The surface covered by this nanobody combined an exposed loop, neighbouring strands and short helical stretches of a bacterial type II toxin-antitoxin toxin of the RelE/ParE family. All structures and binding effects described here were predicted; none were measured.

Target sequence: MAWTTDYTDTALKQLRGLDKQSAKRILDFMDERVSGRDDPRAAGKALTGPLGGLWRYRVGDFRVICDIQDGALRVLVLQLGNRRDIYR

Starting nanobody: QVQLQESGGGLVQPGGSLRLSCAASGSIGIIQVMGWYRQPPGKQREWVATITEVGSPKYADSVKGRFAISRDNAKNTVYLQMNDLKPEDTAVYYCNAFKNFRFSWGQGTQVTVSS

Residues were numbered sequentially along each chain, without an antibody numbering scheme. Mutations were always in the binder, and the starting sequence served as the first lead.

The first design, p.Ile30Thr, brought essentially no change in predicted binding from the current lead. Neither side chain made lasting contact with the target from this CDR1 position, which probably explained the indifference to polarity.

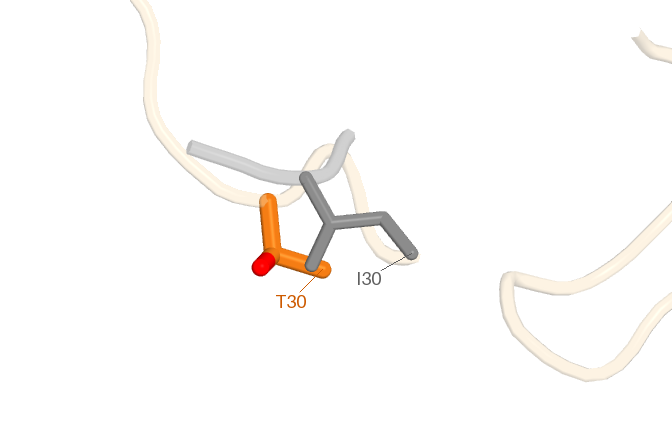
The p.Ile30Thr site, with no target residue near enough to draw; close-ups show old side chains in gray, new ones in orange and target residues in blue. Only one of the repeated predictions is pictured each time, with dashes for its possible hydrogen bonds; the discussion ignores those that don't recur across predictions.

With p.Lys99Glu, predicted affinity was roughly maintained, and the lead stayed. The charge reversal fell at a CDR3 position that had no steady target partner before or after.

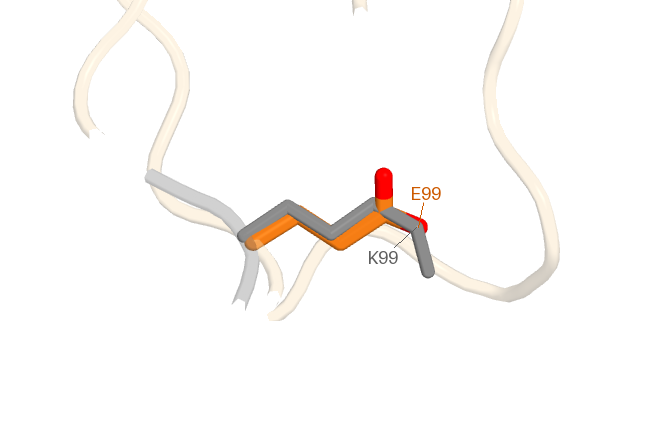
The p.Lys99Glu site, with no target residue near enough to draw.

For p.Glu53Ser + p.Lys58Gln, modelled binding was far lower. In CDR2, Glu53 had rested against target Thr8, while Lys58 lay on target Gly53, formed a salt bridge with Asp67 and hydrogen-bonded to the Ile68 backbone. Neutral glutamine could not supply that salt bridge, a plausible cost, but the complex could not be modelled reliably.

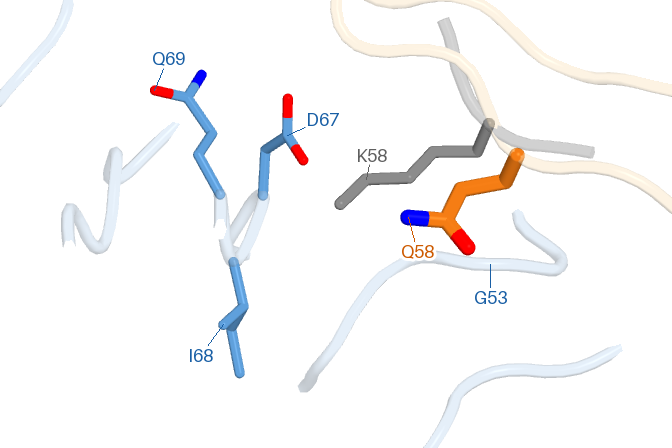
p.Lys58Gln with target Gly53, Asp67, Ile68 and Gln69.

The pair p.Glu53Arg + p.Lys58Arg was a large predicted regression, again without a dependable binding geometry. Keeping a positive charge at binder position 58 was therefore not enough here. Arginine's broader tip may have fitted poorly, or the charge reversal at position 53 may have been responsible.

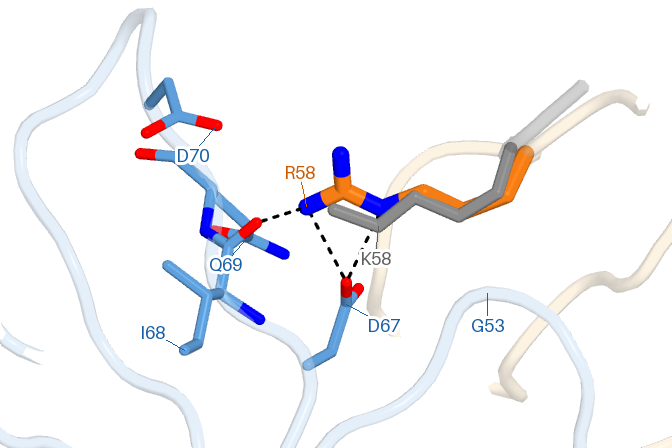
p.Lys58Arg with target Gly53, Asp67, Ile68 and Gln69.

With p.Phe103Ile, predicted affinity improved, and this design became the current lead. The CDR3 phenylalanine had touched target Pro50, Leu51 and Tyr87; isoleucine kept the proline and leucine but gave up the tyrosine. A smaller side chain may have settled more easily against this nonpolar loop.

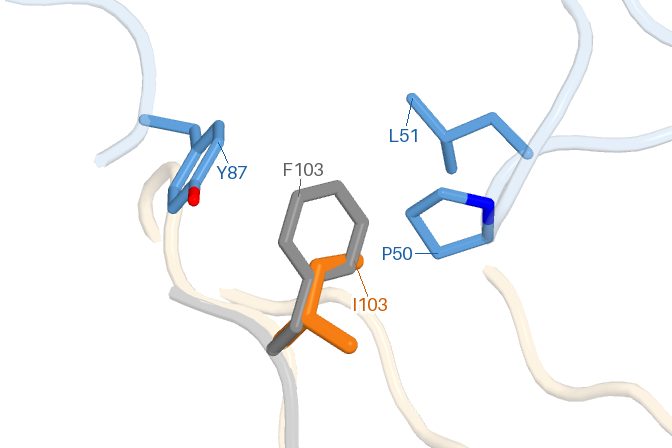
p.Phe103Ile with target Pro50, Leu51 and Tyr87.

For p.Asn100Trp + p.Ile103Phe, computed binding was much lower. In CDR3, Asn100 had only grazed target Gln79, whereas Trp100 hydrogen-bonded to it through its backbone. The restored Phe103 still met target Pro50 and Leu51, but binder Val33 lost Leu51. Added bulk may have disturbed the fit, and the design also undid the previous gain.

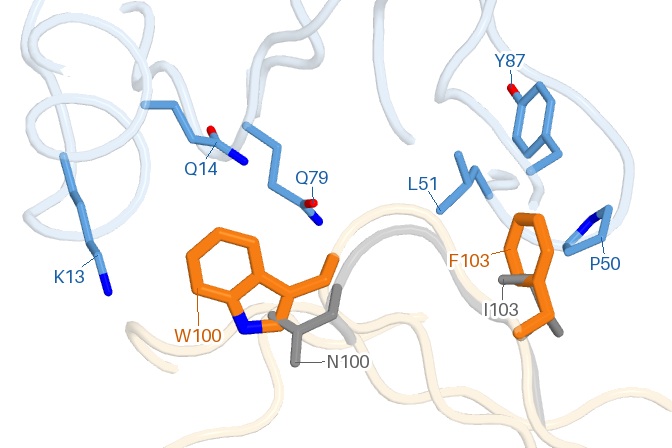
p.Asn100Trp + p.Ile103Phe with target Gln14, Pro50, Leu51, Gln79 and Tyr87.

The mutation p.Phe101Met left predicted binding about level with the current lead, which was retained. Phe101 in CDR3 had lain against target Gln79, Leu80 and Ile86, sharing a main-chain hydrogen bond with Tyr87. Methionine lost Leu80, kept the rest and added a backbone bond to Gln79, suggesting that a flexible hydrophobic chain could replace the ring.

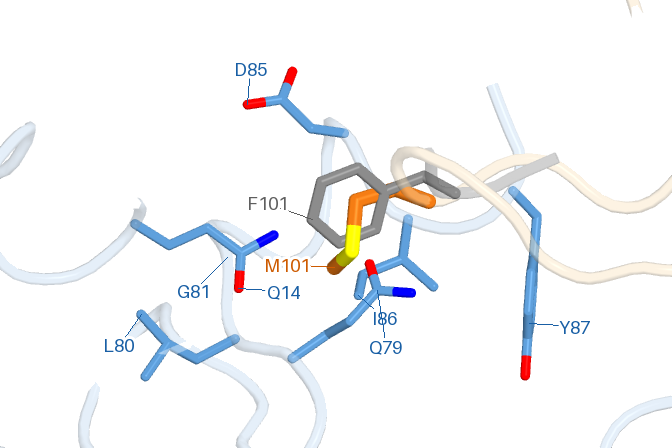
p.Phe101Met with target Gln79, Leu80, Ile86 and Tyr87.

With p.Asn96Gly + p.Asn100Phe + p.Phe101Ile, predicted affinity worsened sharply, and no trustworthy arrangement emerged. Glycine removed the CDR3 side chain that had hydrogen-bonded to the target Pro50 backbone, while position 100 gained a ring and position 101 lost one. Their separate effects could not be resolved.

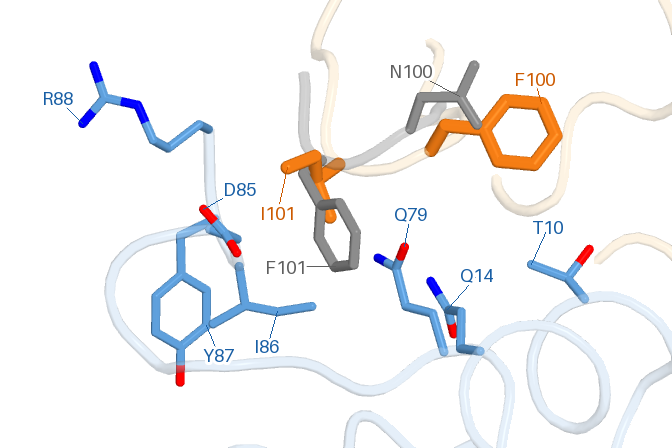
p.Asn100Phe + p.Phe101Ile with target Gln14, Gln79, Ile86 and Tyr87.

For p.Ser56Thr, modelled binding was about steady, and the mutation was not kept. Ser56 in CDR2 had hydrogen-bonded to target Asp67; threonine touched both Asp67 and Gln69 and bonded to the latter, apparently an even exchange.

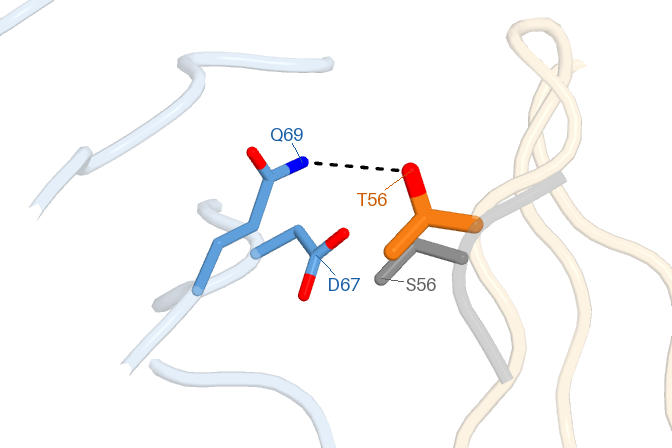
p.Ser56Thr with target Asp67 and Gln69.

The design p.Val33Pro + p.Lys58Asn was a steep predicted regression. In CDR1, Val33 had contacted target Leu51 and Leu54, but proline reached only Leu54. The short, neutral Asn58 merely brushed target Gly53, Leu54 and Asp67, without the lysine's salt bridge or backbone hydrogen bond. Either loss could have contributed.

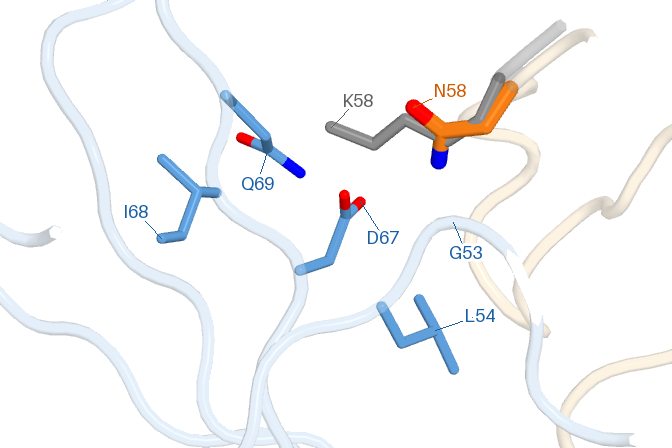
p.Lys58Asn with target Gly53, Leu54, Asp67 and Ile68.

With p.Asn96Leu + p.Phe98Arg, predicted affinity worsened greatly. Leu96 touched target Pro50 but could not hydrogen-bond to it as asparagine had. In CDR3, Phe98 had covered target Leu51, Ile65 and Gln79; arginine lost Ile65 while bonding to Gln79 and the Ile86 backbone. Binder Val33 and Ile103 also lost Leu51, so the new polar bonds seemed poor compensation for disrupted hydrophobic packing.

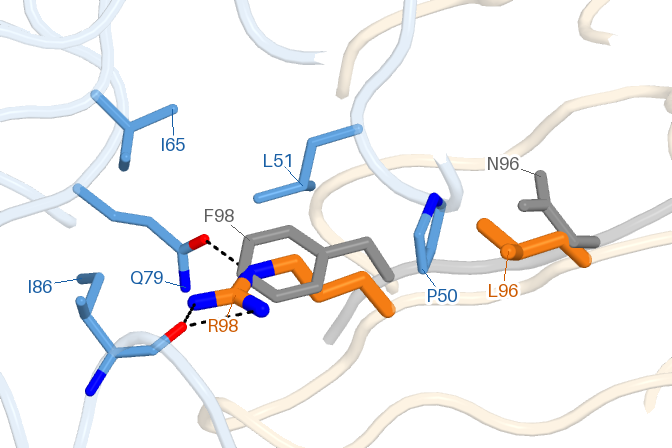
p.Asn96Leu + p.Phe98Arg with target Pro50, Leu51, Ile65, Gln79 and Ile86.

For p.Ser56Gly + p.Asn96Tyr + p.Phe101Ile, computed binding was far lower, and the binder could not be placed with confidence. The mutations replaced the side chains that had bonded to target Asp67 and the Pro50 backbone, along with the ring against Leu80 and Ile86. No single cause could be assigned.

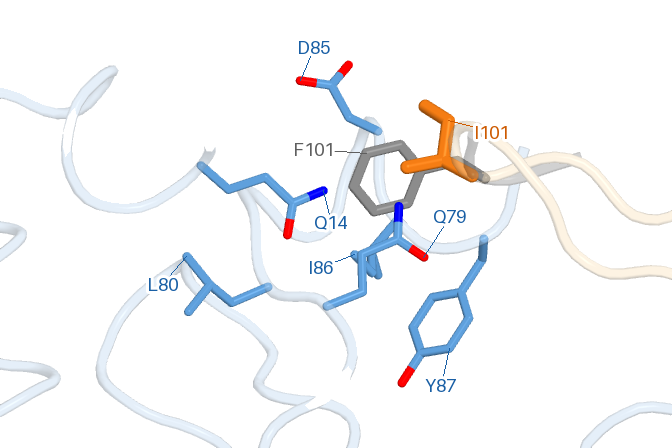
p.Phe101Ile with target Gln79, Leu80, Ile86 and Tyr87.

The CDR2 pair p.Thr52Ile + p.Ser56Asn was a predicted improvement and became the current lead. Ile52 touched target Asp67 and Leu78 as threonine had, but offered the leucine a more hydrophobic partner. Asn56 kept the bond to Asp67 and also reached Gln69. Binder Gln32 gained packing and a hydrogen bond with the backbone of target Leu78, while binder Val33, Glu53 and Val54 lost target Leu51, Thr8 and Leu76, respectively. The benefit may have come from this resettling as much as from either side chain.

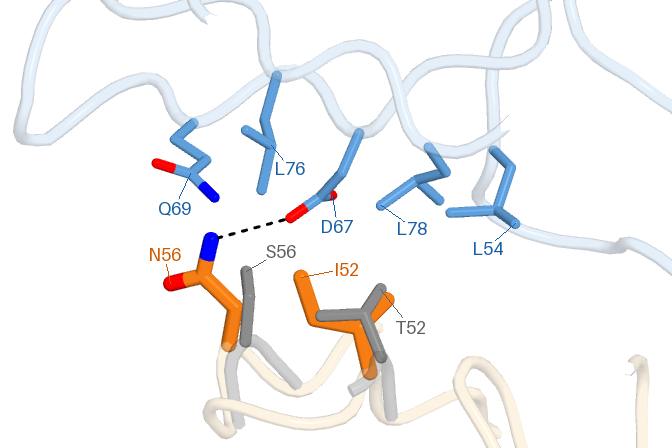
p.Thr52Ile + p.Ser56Asn with target Leu54, Asp67, Gln69 and Leu78.

With p.Val33Ile + p.Lys99Glu + p.Ile103His, predicted affinity improved, and all three mutations were carried forward. Val33 had by then touched only target Leu54, whereas the larger isoleucine spanned Leu51, Leu54 and Leu78. Glu99, like lysine, only skimmed target Gln79, and His103 preserved contact with Pro50 and Leu51. Binder Phe98 gained a backbone bond to Gln79, though framework Tyr37 lost bonds to the target loop. Fuller leucine packing was a plausible explanation, but Ile33 was never tested alone.

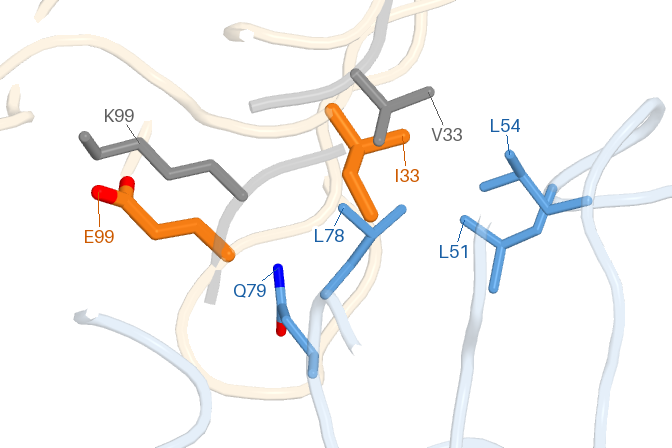
p.Val33Ile + p.Lys99Glu with target Leu51, Leu54, Leu78 and Gln79.

For p.Ile52Ala + p.Phe98Trp + p.Phe101Leu, modelled binding was much lower. Ala52 lost target Leu78 and scarcely reached Asp67. Trp98 traded target Ile86 for Ile65 and lost the backbone bond to Gln79. Phe101 had spread across target Arg63, Gln79, Leu80, Gly81 and Ile86, but leucine met only Asp85 and Ile86. Thinner packing probably outweighed the hydrogen bonds regained by binder Tyr37 and Asn56.

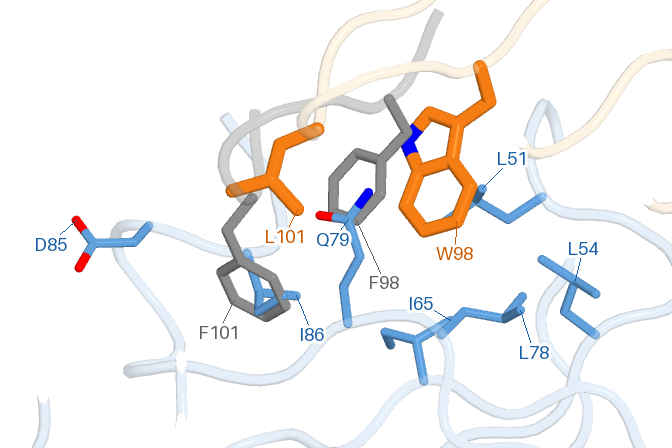
p.Phe98Trp + p.Phe101Leu with target Leu51, Ile65, Gln79, Asp85 and Ile86.

The single mutation p.Gln32Tyr was a large predicted regression from the current lead. This CDR1 glutamine had hydrogen-bonded to target Thr8, Gln79 and the Leu78 backbone while resting against Thr10 and Leu78. Tyrosine merely leaned on Thr8. The binder shifted, and despite new contacts elsewhere, framework Tyr37 and Trp47 lost their bonds to the backbone of target Leu51 and Gly52. The rigid ring apparently could not reproduce the network of an amide that both donates and accepts hydrogen bonds.

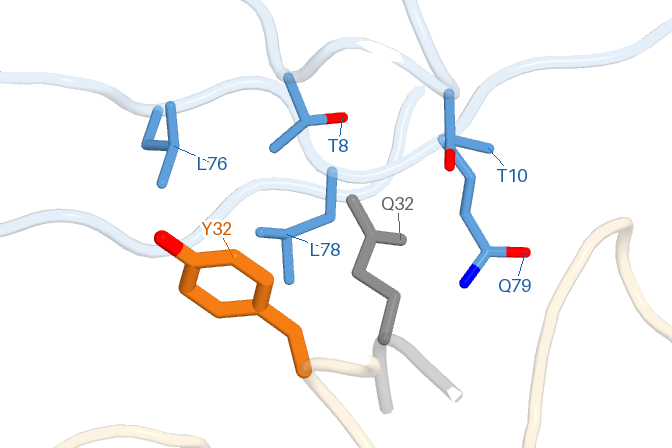
p.Gln32Tyr with target Thr8, Thr10, Leu78 and Gln79.

The best design overall carried p.Val33Ile + p.Thr52Ile + p.Ser56Asn + p.Lys99Glu + p.Phe103His. It was predicted to bind far better than the starting nanobody, with a confidently modelled interface.

Final nanobody: QVQLQESGGGLVQPGGSLRLSCAASGSIGIIQIMGWYRQPPGKQREWVATIIEVGNPKYADSVKGRFAISRDNAKNTVYLQMNDLKPEDTAVYYCNAFENFRHSWGQGTQVTVSS

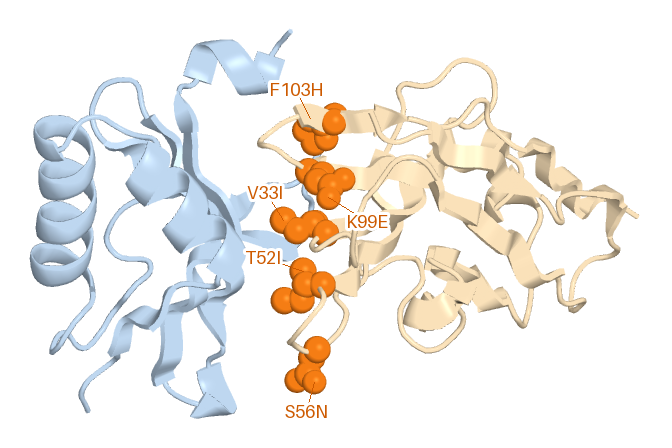
The final complex, with the target in pale blue, the binder in pale orange and side chains that differ from the start as orange spheres.

The predictions favored hydrophobic cover for target Leu51, Leu54 and Leu78, supplied by binder Ile33 and Ile52, and large nonpolar side chains at binder positions 98 and 101 around target Gln79 and Ile86. Phenylalanine served at both, and methionine was tolerated at 101 in an earlier lead. Against target Pro50 and Leu51, isoleucine was preferred to phenylalanine at binder position 103, with histidine also accommodated. The favored polar partners were binder Gln32 near target Thr8 and Gln79, Lys58 opposite target Asp67, and framework Tyr37, Trp47 and CDR2 Thr50 along the target loop's backbone.

The clearest thing to avoid was tyrosine at binder position 32. Replacing Lys58, Asn96 or Phe98, shrinking position 52, or putting an aromatic residue at 100 also accompanied large predicted losses, though only in combination with other mutations. Binder positions 30, 56 and 99 tolerated the single substitutions tried.